# Designing a minibinder against a Ref family nuclease

The target was a Ref family recombination enhancement nuclease from Alphaproteobacteria.

Target sequence: MNKPLRRTPMRRKSKKRAAREASPEGREDAEYLAKVHNLPCVICEGFGMTQNSPTEAHHVKSGRFGKDRTPDKMAIPLCHSHHNKLRPYPGDEDKIGYHNAQATWESLYGEDHEYSAATRDRIERMMF

Starting binder: QLSEKEANLEFGEKAINAFKNDPNRGYLFDIWKRAVEKFIKSEDVKDEDFLKKIKEIEKEYKKLEKEKKQ

Co-folded model of the target and the binder:
Amino acid sequence: MNKPLRRTPMRRKSKKRAAREASPEGREDAEYLAKVHNLPCVICEGFGMTQNSPTEAHHVKSGRFGKDRTPDKMAIPLCHSHHNKLRPYPGDEDKIGYHNAQATWESLYGEDHEYSAATRDRIERMMF
Amino acid sequence: QLSEKEANLEFGEKAINAFKNDPNRGYLFDIWKRAVEKFIKSEDVKDEDFLKKIKEIEKEYKKLEKEKKQ
Repeated sequence: MNKPLRRTPMRRKSKKRAAREASPEGREDAEYLAKVHNLPCVICEGFGMTQNSPTEAHHVKSGRFGKDRTPDKMAIPLCHSHHNKLRPYPGDEDKIGYHNAQATWESLYGEDHEYSAATRDRIERMMF
Repeated sequence: QLSEKEANLEFGEKAINAFKNDPNRGYLFDIWKRAVEKFIKSEDVKDEDFLKKIKEIEKEYKKLEKEKKQ
């Protein structure tokens, strides 16, 4: 029995994605991302900057995974001002958002995927 | 406004300072070195003053690394 084809201008979660999210691996990934949100920005902490905006989980775009499908366990913590600066936070005038100016971000901080190992190590220490 | 050359030099100086303040921050120098080598190659950088400054940052890091292993 086919449901009528419905235009879905907003993509809804697929059956495959829903099944993955219910799996043990999907729950582990969700827990990992939640922990990333609780970490200091890896740029602020690494370079000794004061963090003035909330941490966001950034799925790295460089390295072997390309830009479209990065595993959740490659995510790194970036504050709003280093991730996708849509709001001004006082004290963050010189911080560059990755999605705002990727070439400048890479010149100042290096490739984003380079921070994934340090992030994983930090989360593992928090868990254990 | 920082040029990409100026940004790469600033990154190197900040990586040095991070290592001075915390010996566990040496990984930032490794990230910097890979980033600046990619930049030099991709832009075919031949600016001798810039390249000299990059070498000076590398030399300073090696000196600090040697001192911290004492």

The structures were all modelled, so every effect on binding is a prediction rather than a measurement.

## Arg25Glu and Leu28Arg

Together, Arg25Glu and Leu28Arg seemed to hurt predicted binding badly. In the starting design, our first incumbent, the binder's loop residue Arg25 hydrogen-bonded to the backbone of target Glu45, while Leu28 in helix 2 rested against target Gly46, Phe47 and Tyr115. The variant had no reliable pose. An acid beside Glu45, or a charge in that hydrophobic patch, could have been responsible.

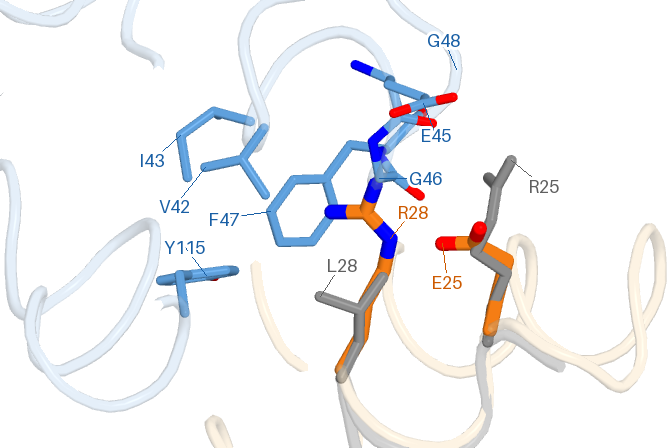
Arg25Glu and Leu28Arg overlaid on the earlier pose near Glu45, Gly46, Phe47 and Tyr115, with old side chains gray, new ones orange and target residues blue. Dashes in these pictures mark polar contacts in a single prediction; the discussion ignores those that don't recur across predictions.

## Arg25Val and Ile31Val

The Arg25Val and Ile31Val variant was expected to bind less tightly than the incumbent. Val25 touched target Glu45 and Gly46 but lost the hydrogen bond, while Val31 in helix 2 kept isoleucine's contacts with target Gly110, Glu114 and Tyr115. Binder Tyr27 gained hydrogen bonds, but Ala7 and Asn8 let go of the target. We could not separate the two replacements.

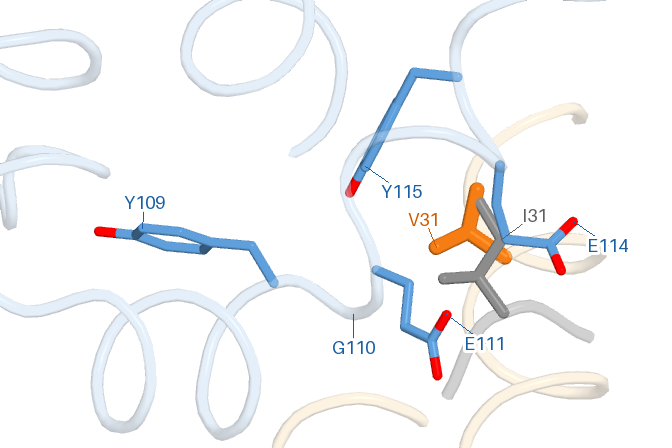
Ile31Val beside target Gly110, Glu114 and Tyr115.

## Lys14Phe and Ala18Glu

Following Lys14Phe and Ala18Glu, both in helix 1, the target was predicted to be bound far worse. Lys14 had lain against target Phe47, and Ala18 had just grazed Gly46. Now no dependable pose emerged. Perhaps the rigid ring fitted poorly, or the new acid came too near target Glu45.

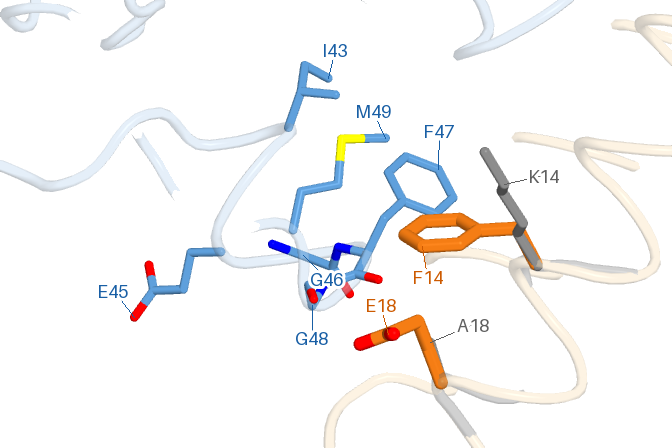
Lys14Phe and Ala18Glu overlaid on the earlier pose near target Glu45, Gly46 and Phe47.

## Lys14Arg

The Lys14Arg variant was a keeper, with better predicted binding, and became the incumbent. Arginine lay against target Phe47 just as lysine had, so the contacts did not explain the gain. Its flat, charged tip may simply have suited an aromatic neighbour better.

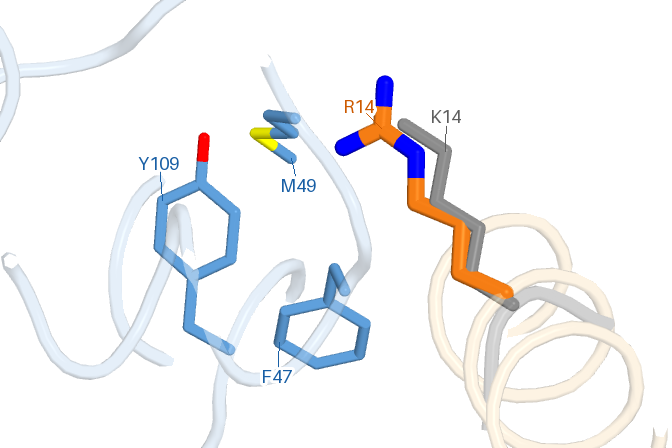
Lys14Arg with target Phe47, Met49 and Tyr109.

## Arg25Leu

Arg25Leu appeared to weaken binding in the model. In the incumbent, Arg25 hydrogen-bonded to the backbone of target Glu45 and Gly46. Leucine only leaned on Gly46, and new packing by binder Tyr27 against target Tyr115 and Ala118 did not compensate. With this replacement isolated, we could infer that this stretch of backbone favored a hydrogen-bond donor.

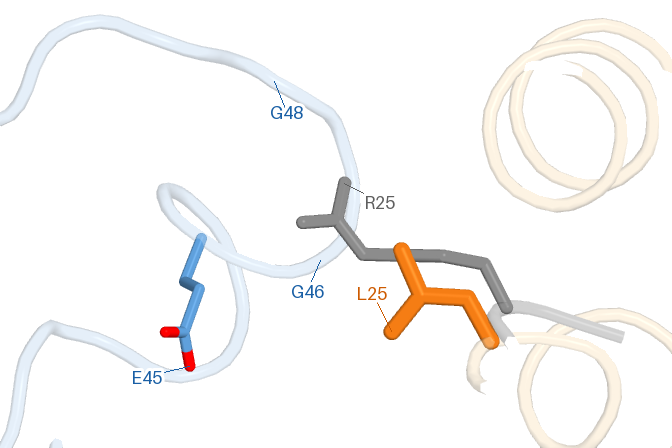
Arg25Leu near target Glu45, Gly46 and Gly48.

## Phe11Ala

The Phe11Ala variant was expected to bind far less tightly than the incumbent. From helix 1, Phe11 had reached target Phe47, Leu108, Tyr109 and Gly110. With alanine, the binder could not be placed with confidence. A methyl group presumably left this hydrophobic patch unfilled.

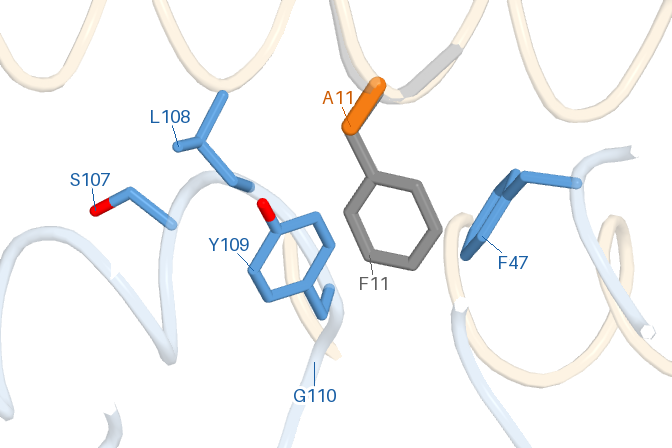
Phe11Ala overlaid on the earlier pose near target Phe47, Leu108, Tyr109 and Gly110.

## Trp32Phe

After Trp32Phe, predicted binding stayed about level, and we kept the incumbent. Neither ring at this helix 2 position made steady contact with the target, which probably explained the indifference.

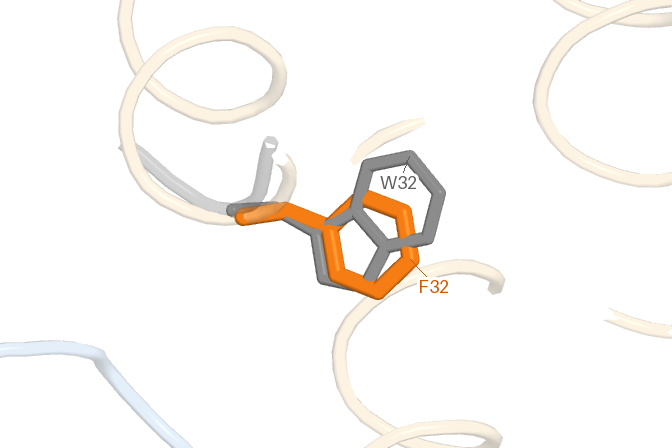
Trp32Phe, with no target residue close enough to draw.

## Asn8Ile and Phe11Met

The Asn8Ile and Phe11Met variant earned its place as the new incumbent, with stronger predicted binding. In helix 1, Ile8 met target Ser107 as asparagine had. Met11 kept Phe47, Leu108 and Tyr109, and traded Gly110 for Met49.

Look also at the neighbours. Binder Glu4 gained a hydrogen bond to target Ser107, and Arg14 gained bonds to the backbone of Phe47 and Gly48. Meanwhile Arg25 lost its bond to Gly46, Ala7 left Ser107, and Glu10 left Leu108. Flexible methionine may have let the helix settle differently, but the credit belonged to the pair.

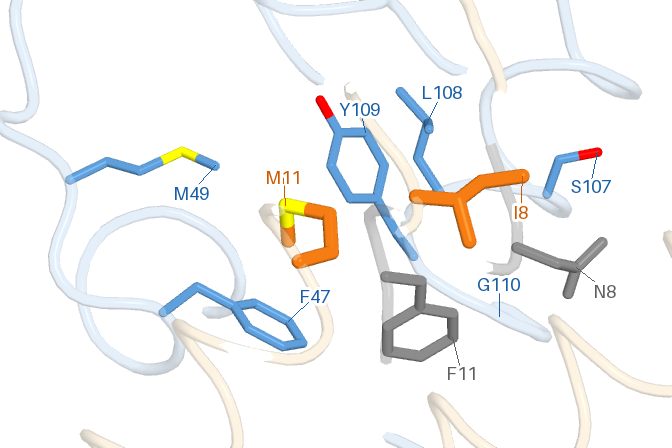
Asn8Ile and Phe11Met with target Phe47, Met49, Ser107, Leu108 and Tyr109.

## Met11Asn and Arg14Tyr

Met11Asn with Arg14Tyr seemed to damage predicted binding severely. Asn11 still touched target Phe47 and hydrogen-bonded to the backbone of Leu108, but gave up packing against Met49, Leu108 and Tyr109. Tyr14 lay along Gly46, Phe47 and Gly48 without arginine's backbone bonds. Binder Ala7, Ile8 and Leu28 lost contacts too. Apparently one new hydrogen bond could not repay all that.

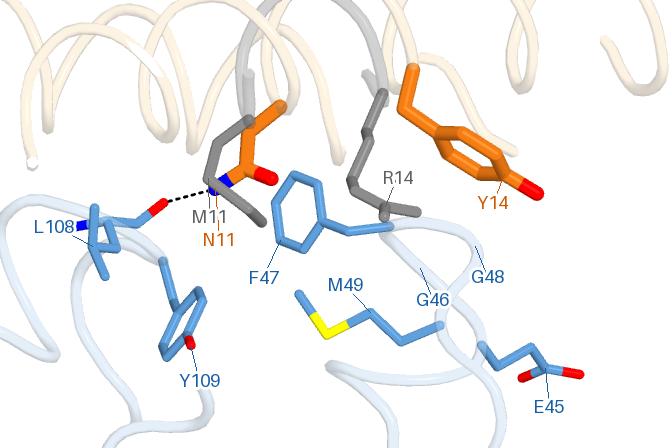
Met11Asn and Arg14Tyr near target Gly46, Phe47, Gly48, Met49 and Leu108.

## Gln1Asn and Ala7Met

The Gln1Asn and Ala7Met variant was expected to bind about as well as the incumbent, and was not adopted. Gln1, at the binder's tip, had only brushed target Glu93 and Asp94, and asparagine made no lasting contact. Met7 in helix 1 met target Leu108, as alanine had. Binder Arg25 added packing against Glu45, to no evident benefit.

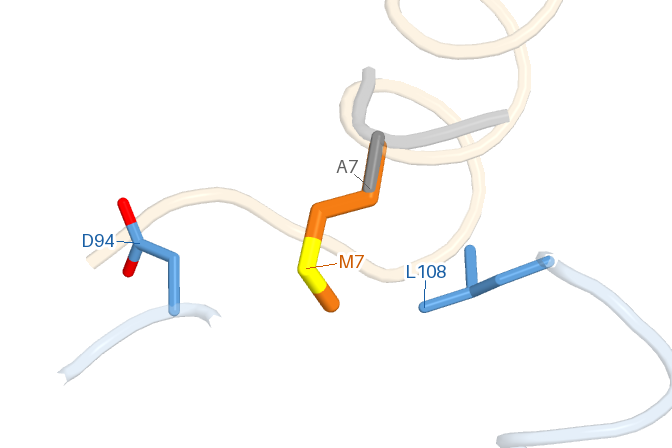
Ala7Met near target Asp94 and Leu108.

## Lys38His

Following Lys38His, the target was predicted to be held much more weakly. Lys38 in helix 2 had formed a salt bridge with target Glu111, whereas histidine merely skimmed Ser107. Shorter and mostly uncharged, it probably could not stand in for lysine in that ion pair.

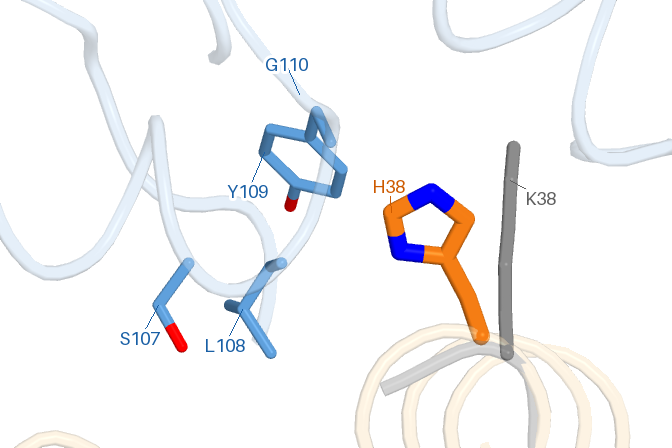
Lys38His near target Ser107, Leu108, Tyr109 and Gly110, with the old binder overlaid on the new pose.

## Ile31Phe and Arg34Tyr

The Ile31Phe and Arg34Tyr variant was one to drop, with far poorer predicted binding. Ile31 had nestled against target Glu114 and Tyr115, and Arg34, a turn along helix 2, had made a salt bridge with Glu114. No convincing pose remained. The rings may have crowded this surface, or the lost charge may have mattered.

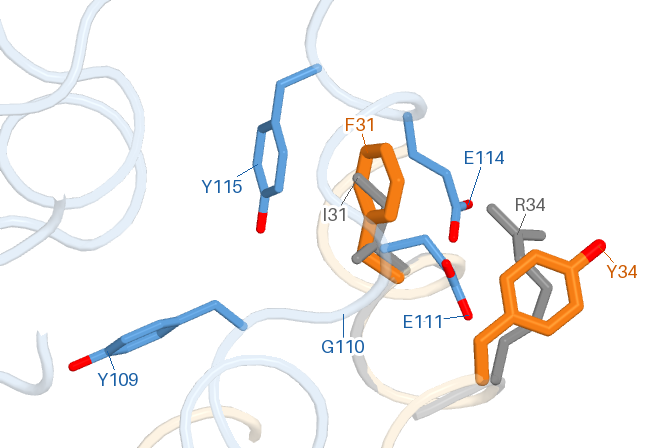
Ile31Phe and Arg34Tyr overlaid on the earlier pose near target Glu114 and Tyr115.

## Ile8Asp

Ile8Asp looked very harmful to predicted binding. Isoleucine had sat against target Ser107, while aspartate scarcely reached Ser107 or Leu108. Remember that the similarly sized asparagine had made this contact earlier, so the likelier problem was the negative charge, which is costly to strip of water.

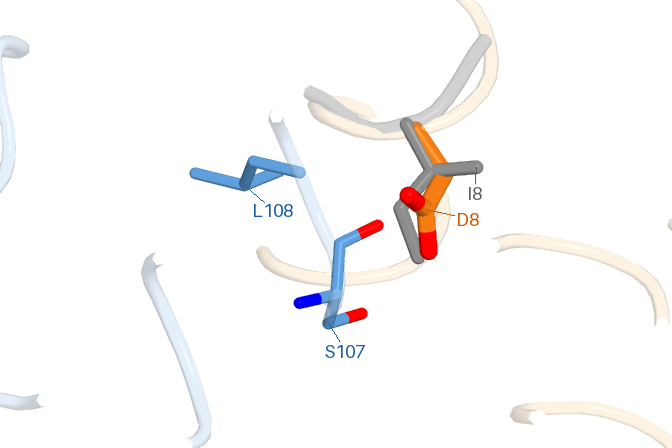
Ile8Asp beside target Ser107 and Leu108.

## Ala7Met

On its own, the Ala7Met variant was expected to bind roughly as well as the incumbent, which stayed. Both side chains touched target Leu108, and the longer one found no new partner. There was apparently room here, but little reward for filling it.

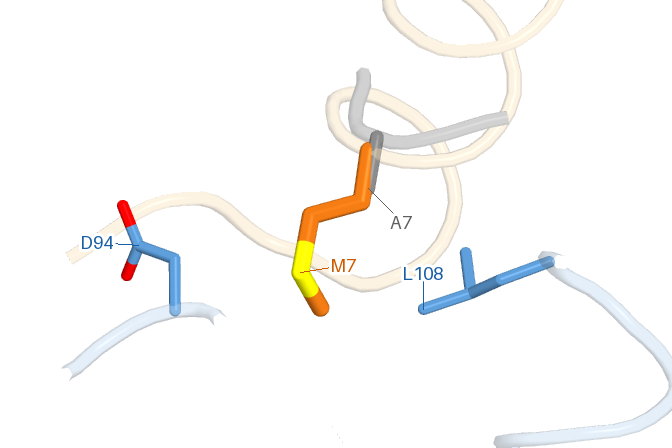
Ala7Met alone, with target Asp94 and Leu108.

## Arg34Ala

After Arg34Ala, the target was predicted to be bound about as well as before, and again the incumbent stayed. The salt bridge to target Glu114 vanished, and alanine made no steady contact. So that bridge seemed dispensable, which pointed to added bulk, more than lost charge, as the trouble with Ile31Phe and Arg34Tyr.

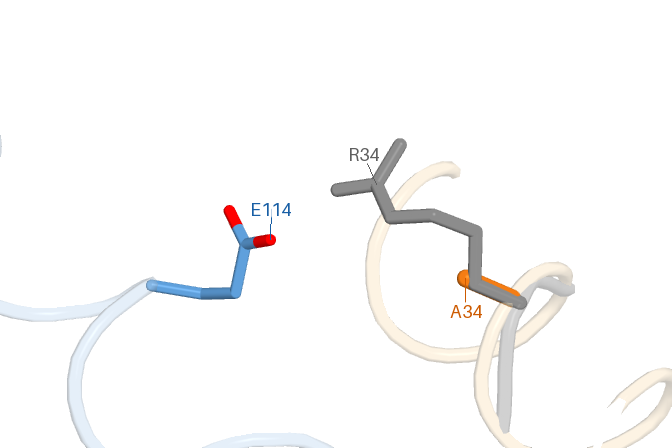
Arg34Ala beside target Glu114.

## Arg14Lys and Arg25Met

The Arg14Lys and Arg25Met variant was a discard, with much weaker predicted binding. Arg14 had hydrogen-bonded to the backbone of target Phe47 and Gly48 and rested on Phe47 and Met49, while Arg25 had bonded to the backbone of Glu45. Without them, the pose became uncertain. Lysine had been workable in the starting design, so losing both arginines together may have been too much.

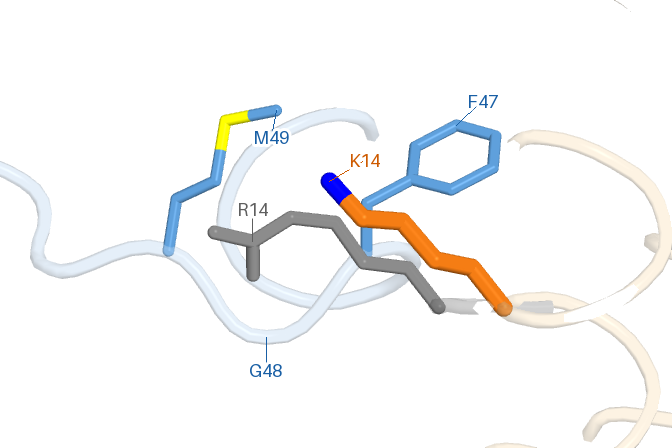
Arg14Lys with target Phe47, Gly48 and Met49.

## What this target wanted

The best design carried Asn8Ile, Phe11Met and Lys14Arg. It had a confidently modelled interface and was predicted to bind far better than the start.

Final binder: QLSEKEAILEMGERAINAFKNDPNRGYLFDIWKRAVEKFIKSEDVKDEDFLKKIKEIEKEYKKLEKEKKQ

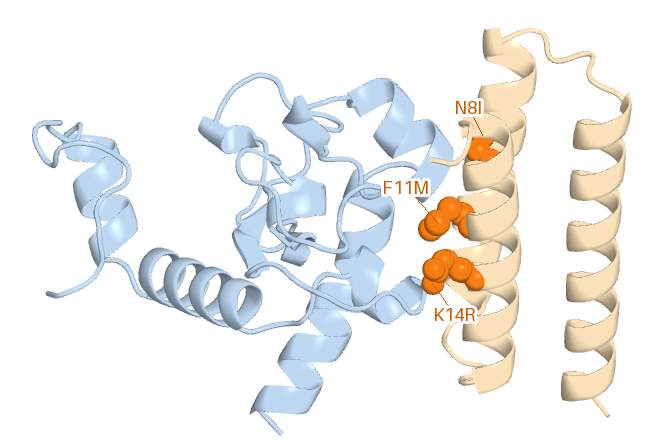
The whole final complex, with the target pale blue, the binder pale orange and side chains that differ from the start as orange spheres.

The predictions favored a sizeable hydrophobic side chain at binder position 11, with methionine against target Phe47, Met49, Leu108 and Tyr109. Around it sat Ile8 against target Ser107, Leu28 against Gly46 and Phe47, and Ile31 against Glu114 and Tyr115, though the last two were never replaced alone.

They also favored arginines at binder positions 14 and 25, donating hydrogen bonds to the target backbone between Glu45 and Gly48, and lysine at 38, paired with target Glu111. Binder positions 1, 7, 32 and 34 tolerated some change.

The clearest things to avoid were alanine at 11, aspartate at 8, leucine at 25 and histidine at 38. Aromatic rings at 14, 31 and 34, asparagine at 11, acids at 18 and 25, and arginine at 28 were also suspect, but each was tested only alongside another replacement.